Designing a minibinder against a Pediococcus PTS EIIB domain

The target is a PTS EIIB type-4 domain-containing protein from Pediococcus, or possibly one domain of it.

Target sequence: MSEQQKKIVFRVDNRLVHGQIAVNWKQAYQFSAIIVPDNQLAQDKLNQTLMKMAIRAADLKGYFVSVEEAPDVIRKLSVVHQGLLADNRSKDSVFVVCRTPAVVRKIVEGGVKADSVTLWNMFKQPKKEKIFGVVYMDESDIEDVRAIEKTGVSVAIQETPYSKKITVPQKI

Starting binder, 72 residues: SLEDFSSPEKILRRIRREIRGKSREEAEAEAVRLLRRYRKIQALDSGTPAERFARWEELAEPIVDILNQLDQ

Modelled complex:
Amino acid sequence: MSEQQKKIVFRVDNRLVHGQIAVNWKQAYQFSAIIVPDNQLAQDKLNQTLMKMAIRAADLKGYFVSVEEAPDVIRKLSVVHQGLLADNRSKDSVFVVCRTPAVVRKIVEGGVKADSVTLWNMFKQPKKEKIFGVVYMDESDIEDVRAIEKTGVSVAIQETPYSKKITVPQKI
Amino acid sequence: SLEDFSSPEKILRRIRREIRGKSREEAEAEAVRLLRRYRKIQALDSGTPAERFARWEELAEPIVDILNQLDQ
Repeated sequence: MSEQQKKIVFRVDNRLVHGQIAVNWKQAYQFSAIIVPDNQLAQDKLNQTLMKMAIRAADLKGYFVSVEEAPDVIRKLSVVHQGLLADNRSKDSVFVVCRTPAVVRKIVEGGVKADSVTLWNMFKQPKKEKIFGVVYMDESDIEDVRAIEKTGVSVAIQETPYSKKITVPQKI
Repeated sequence: SLEDFSSPEKILRRIRREIRGKSREEAEAEAVRLLRRYRKIQALDSGTPAERFARWEELAEPIVDILNQLDQ
């Protein structure tokens, strides 16, 4: 019985999908599907259409879902389907782009096993402290990262796929 | 005409013209229809994936701005 499963790679980015993800991260992680679990965007038909057109122009297929739907969609896209040829010619990974660590936490606590979690573009807001580069966090963000790590995956701050990974502090 | 679909500036101008007097819902549907036609005409542009993504990304903010002005 085949047990092959694609790697499930999470990235936190307040901008969701932009050129670095659609091109640079795609090249590094060899994905053809990108999942965007975001309740606001899931209800925004216009912005979904615009982003779908952009990512399809970069040879990607996008899935814009609610946070509640995300675990089932990720599982379906990460599992080799009936018939060994169904996804064998697709890319190695499923890429999940989340607006905040809280979204990642909800999904992994919902049973999705993450293989990688990286953070970038977590922009300055009141009560958030600068951690590294353009990553600002408050205590709630730190708690969410710790909860994610409790499920068995490391969380790192990483600008590009080739940048040094920076450890997220346990306390601010 | 097909000239309206030859560049980002021209498709934005066409969208602004065609949504005049429409409700927000009707305007969104029309903008999506015109963008799908624009995509079909531009699909033969061989540029790199990065260049193709950037062209579409450049359209998003102006279109949202145009439609938000209907709500004003």

The site includes the target's helical residues G19, A22 and V23, a helical stretch from K45 to A58, and the loop residues V17, H18 and D59. The binder faces it with helices 3 and 4. Every structure and binding effect here is computed, and nothing is measured.

Problem: What does V32I, in the binder's helix 3, do to the starting design?

Solution: Predicted binding is stronger. Valine rests against the target's T49, and isoleucine keeps that contact while also reaching L46. Its extra carbon probably covers more of this nonpolar surface. The mutant becomes the best design so far.

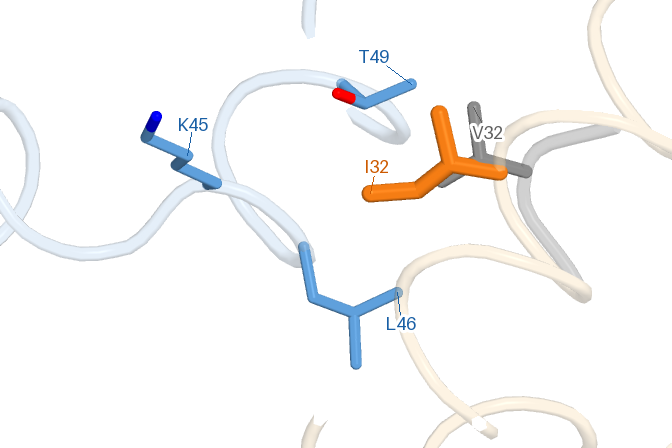
V32I near the target's K45, L46 and T49, with the old side chain gray, the new one orange and target residues blue. Throughout, dashed lines are the polar contacts of just the one model drawn; the text counts only contacts that most of the models share.

Problem: How do F53E and A54K fare together in the binder's helix 4?

Solution: The pair is computed to be highly unfavorable, and the mutant cannot be placed reliably on the target. The binder's F53 normally nestles among the target's V17, H18, G19, A22, A54, I55 and A58, while its own A54 has no lasting contact. Putting a charge in that largely nonpolar pocket is the likely cost, though the replacements are not tested separately.

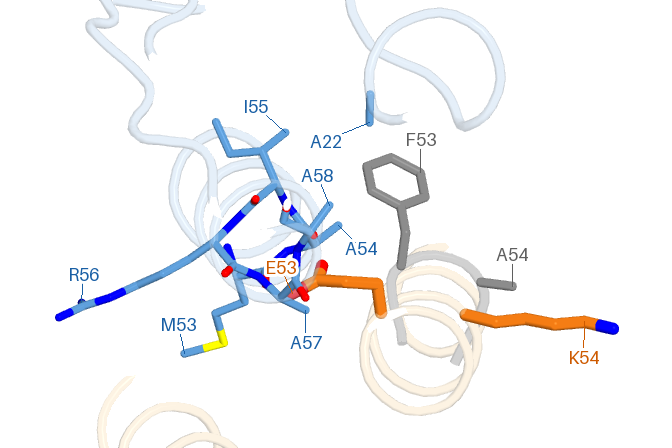
F53E and A54K laid onto the earlier pose, beside the target's A22 and M53 through A58.

Problem: What follows from E57D with E61Q, also in the binder's helix 4?

Solution: Predicted binding strengthens. E57 forms a salt bridge with the target's R15, whereas the shorter aspartate only grazes the target's A54. Position 61 makes no consistent contact before or after. These contacts do not explain the gain, and neither replacement can take sole credit. Both join I32 in the best design so far.

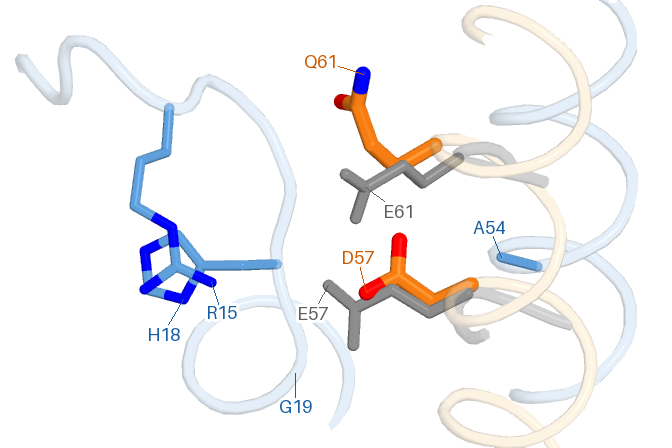
E57D and E61Q with the target's R15, H18, G19 and A54.

Problem: How does the binder respond to F53I in helix 4?

Solution: Predicted binding is much weaker, and no dependable pose emerges. Isoleucine is nonpolar, like phenylalanine, but smaller and branched near the backbone. It probably cannot fill the space that the flat ring occupies between the target's V17 and I55.

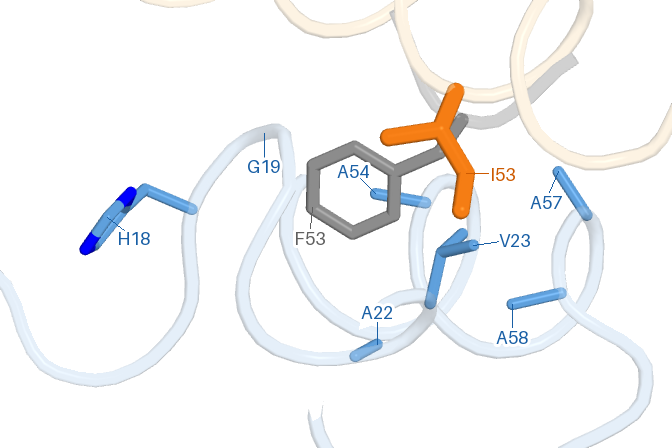
F53I among the target's H18, G19, A22, V23, A54, A57 and A58.

Problem: What is the effect of L67F, toward the end of the binder's helix 4?

Solution: The replacement is computed to be unfavorable. Both side chains lean on the target's L46. In the mutant, the binder's I63 picks up the target's L46 and L50, but its A60 leaves L50. The ring may shift the helix without offering a better fit.

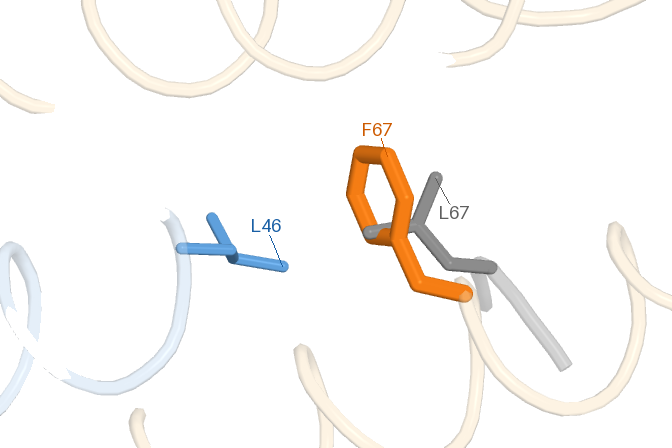
L67F beside the target's L46.

Problem: What happens with R36V and R39K in the binder's helix 3?

Solution: Predicted binding weakens. R36 lies against the target's M53, and the two arginines sit near the target's positive K45 and R56, respectively. V36 only brushes M53, K39 has no stable contact, and the binder's I32 loses the target's L46. Lost packing may outweigh any relief from charge repulsion, but the pair's effects cannot be separated.

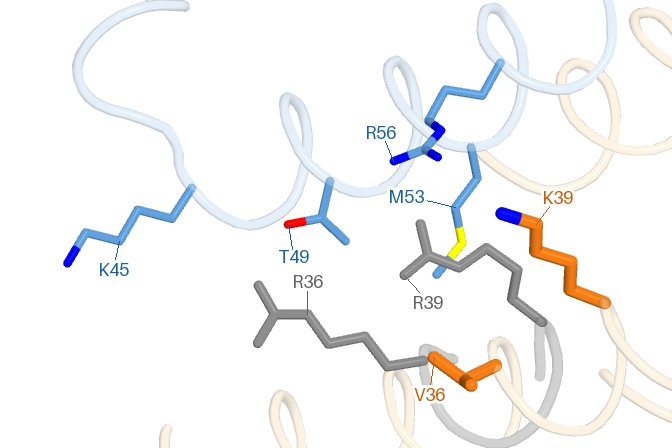
R36V and R39K with the target's K45, T49, M53 and R56.

Problem: How does E28M, early in the binder's helix 3, turn out?

Solution: It is computed to be strongly unfavorable. Glutamate touches the target's L46, and methionine touches both L46 and T49. Contacts shift elsewhere too, with the binder's I32 losing the target's L46 and A60 losing L50. Methionine may compete with I32 for the same surface.

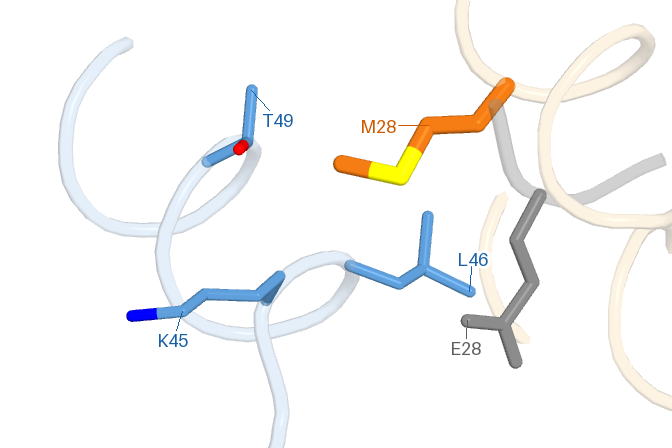
E28M near the target's K45, L46 and T49.

Problem: What comes of A60Y in the binder's helix 4?

Solution: Predicted binding is far weaker, with no trustworthy placement of the binder. Alanine sits directly against the target's L50. So small a side chain lets helices approach closely, and a tyrosine ring probably has no room there.

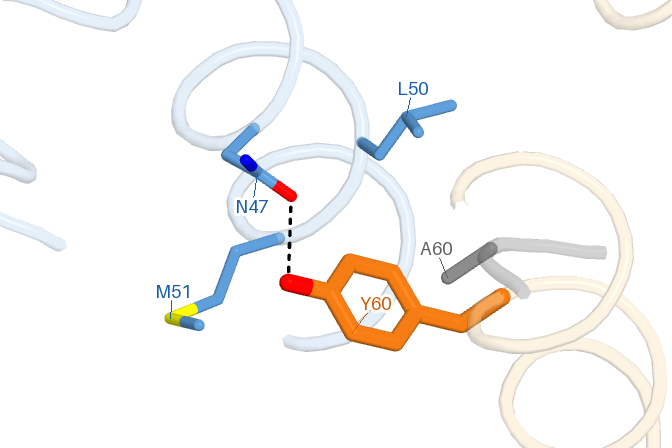
A60Y with the target's N47, L50 and M51.

Problem: Does L35M, in the binder's helix 3, change predicted binding?

Solution: Predicted binding becomes much weaker. Leucine presses against the target's M53, while methionine holds no consistent contact. The binder's I63 gains the target's L50, apparently without compensating. Leucine's branched shape may suit this spot better than a flexible chain of similar size.

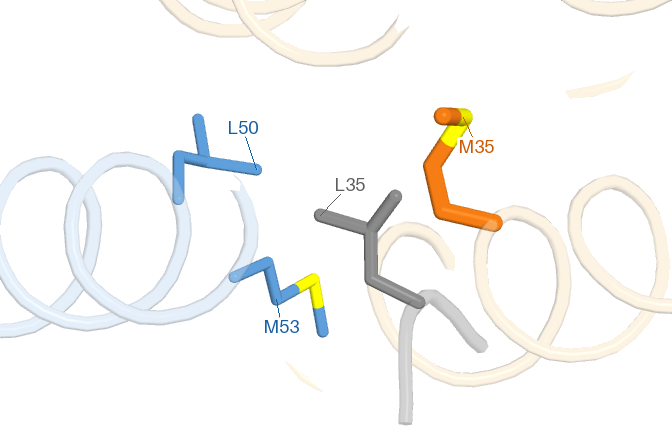
L35M beside the target's L50 and M53.

Problem: What does F53W do in the binder's helix 4?

Solution: The mutant is computed to bind far more weakly. Tryptophan keeps most of phenylalanine's neighbors but loses the target's A58, and the target's L50 trades the binder's A60 for I63. Given the isoleucine result as well, the pocket seems to select for size and shape, with a double ring probably too bulky.

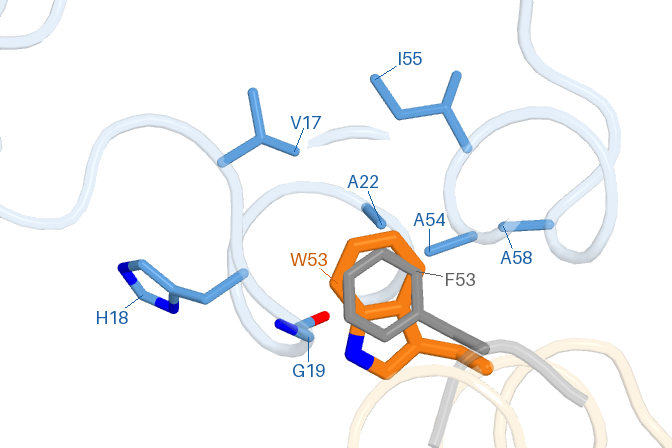
F53W among the target's V17, H18, G19, A22, A54, I55 and A58.

Problem: How does D57I fare in the binder's helix 4?

Solution: Predicted binding weakens sharply. Isoleucine settles against the target's A54, which aspartate only skims, and helix 4 gains contacts with the target's N47, L50 and A58. In helix 3, however, I32 loses the target's T49 and L35 loses M53. The binder may be tilting toward one helix at the other's expense.

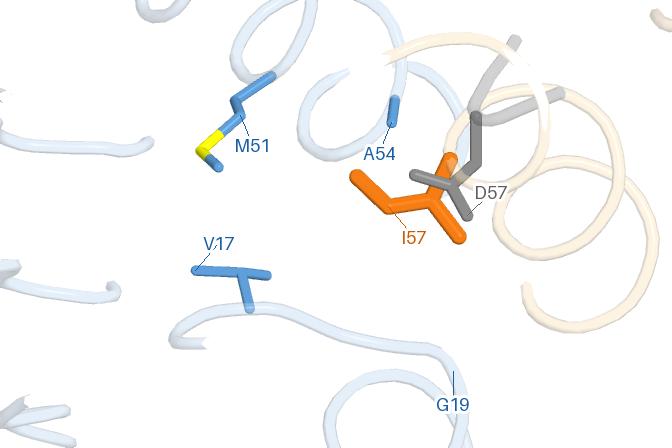
D57I with the target's V17, G19, M51 and A54.

Problem: What results from combining I32W in the binder's helix 3 with R52P in helix 4?

Solution: The combination is computed to be very unfavorable, and the pose becomes uncertain. Beforehand, I32 fits against the target's K45, L46 and T49. R52 rests on the target's A57, hydrogen bonds to its backbone and forms a salt bridge with D59. Tryptophan could crowd its neighbors, while proline cannot make arginine's polar bonds and tends to disrupt helices. Either could be responsible.

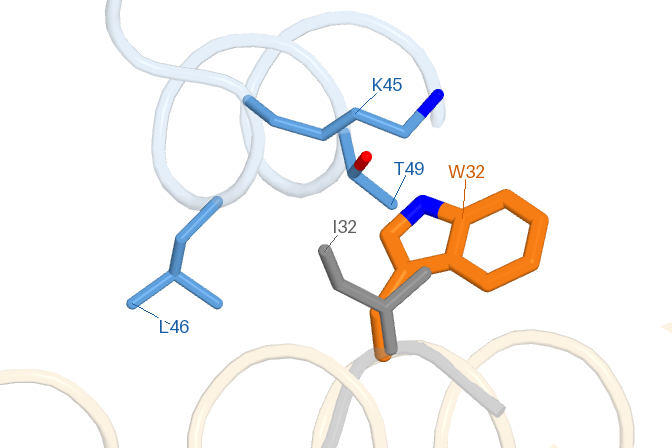
I32W laid onto the earlier pose, near the target's K45, L46 and T49.

Problem: What is the effect of R39E in the binder's helix 3?

Solution: Predicted binding is stronger. Arginine places a positive charge near the target's R56. Glutamate forms a salt bridge with it and also lies against the target's M53, while the binder's I63 gains L50. Turning repulsion into attraction probably explains the gain, and E39 enters the best design so far.

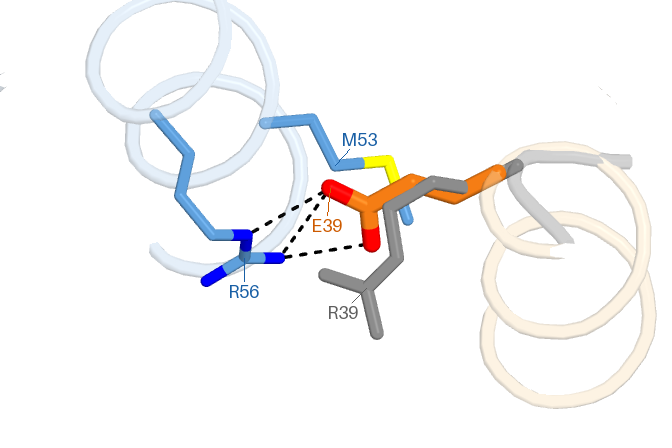
R39E with the target's M53 and R56.

Problem: What does E28R bring to the binder's helix 3?

Solution: The replacement is computed to be unfavorable. Glutamate's contact with the target's L46 disappears, and arginine finds no regular partner. The binder's I63 gains L46, but W56 loses the target's A57. Since methionine reaches L46 and also lowers predicted binding, glutamate's charge may matter as well as its packing.

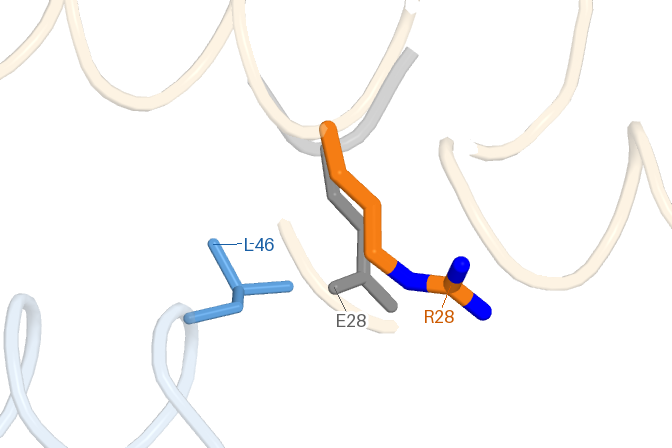
E28R beside the target's L46.

Problem: How do P49Q and F53I behave together in the binder's helix 4?

Solution: Predicted binding is much weaker. Q49 keeps proline's contact with the target's A58 and adds hydrogen bonds to D59 and the A57 backbone. The binder's D57 also bonds to the target's G19 backbone. Yet I53 reaches only the target's G19, A57 and A58, while the binder's R52 loses A57 and A50 loses V23. F53I is very unfavorable alone in an earlier mutant, so the new bonds probably cannot offset a poorly filled pocket.

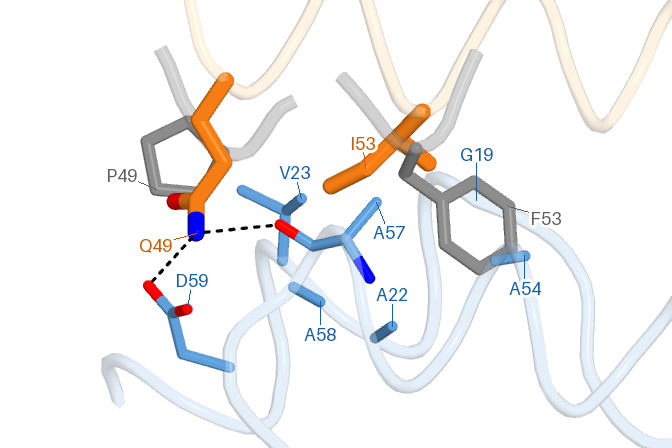
P49Q and F53I with the target's G19, A22, V23, A54, A57, A58 and D59.

Problem: What happens with R52Y in the binder's helix 4?

Solution: The change is computed to be highly unfavorable, leaving no reliable pose. Tyrosine lacks the charge for a salt bridge with the target's D59, and its rigid ring is unlikely to reproduce arginine's bond to the A57 backbone. Those interactions appear to secure this end of the interface.

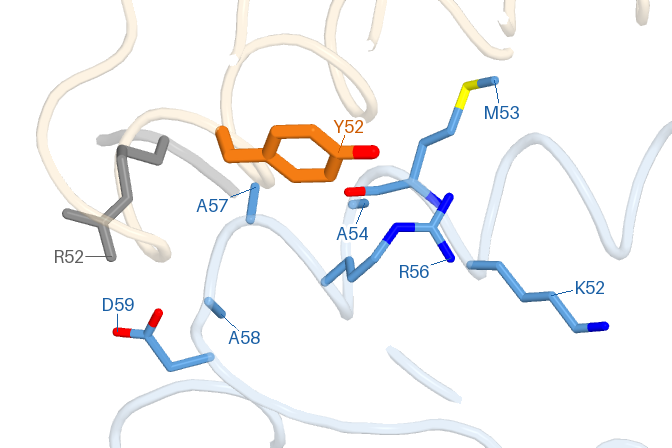
R52Y laid onto the earlier pose, with the target's K52, M53, A54 and R56 through D59.

Problem: What follows from F53I with I63V, both in the binder's helix 4?

Solution: Predicted binding is far weaker. I53 touches the target's G19, V23, A57 and A58, giving up V17, H18, A22, A54 and I55. V63 only grazes the target's L46, whereas isoleucine rests on L50. The binder's E39, A50 and W56 lose contacts too. Removing phenylalanine is the likely main cause, and valine's own effect is unknown.

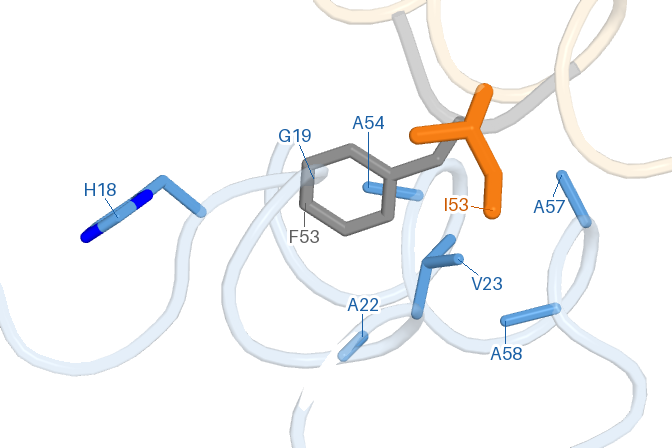
F53I with the target's H18, G19, A22, V23, A54, A57 and A58.

The best design overall carries V32I, R39E, E57D and E61Q. Its predicted binding is much stronger than the starting design's, and its interface is modelled with confidence.

Final sequence: SLEDFSSPEKILRRIRREIRGKSREEAEAEAIRLLRRYEKIQALDSGTPAERFARWDELAQPIVDILNQLDQ

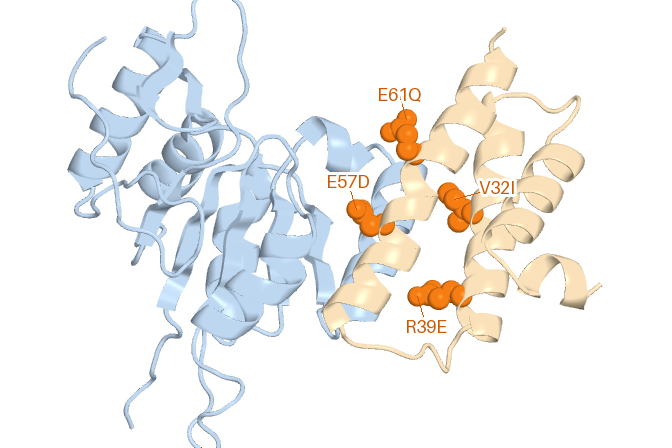
The final complex, with the target pale blue, the binder pale orange and side chains that differ from the start as orange spheres.

The predictions favor a binder that fits this target's nonpolar surface closely. On helix 4, they favor phenylalanine at 53 for the pocket around the target's G19, A22, A54 and I55, with arginine at 52 to engage the target's D59 and A57 backbone. The binder's W56, never varied, covers the target's M53, A54 and A57. Small alanine at 60 suits the target's L50, and leucine at 67 suits L46. Aspartate at 57 and glutamine at 61 are favored as a pair.

On helix 3, the predictions favor isoleucine at 32 against the target's L46 and T49, leucine at 35 against M53, and glutamate at 39 opposite R56. They also support keeping E28, and tentatively R36.

They argue against rings at binder positions 60 and 67, isoleucine at 57, methionine at 28 or 35, a positive charge facing the target's R56, and every tested replacement of F53 or R52. An added contact is a poor guide to predicted binding when it disturbs the fit elsewhere.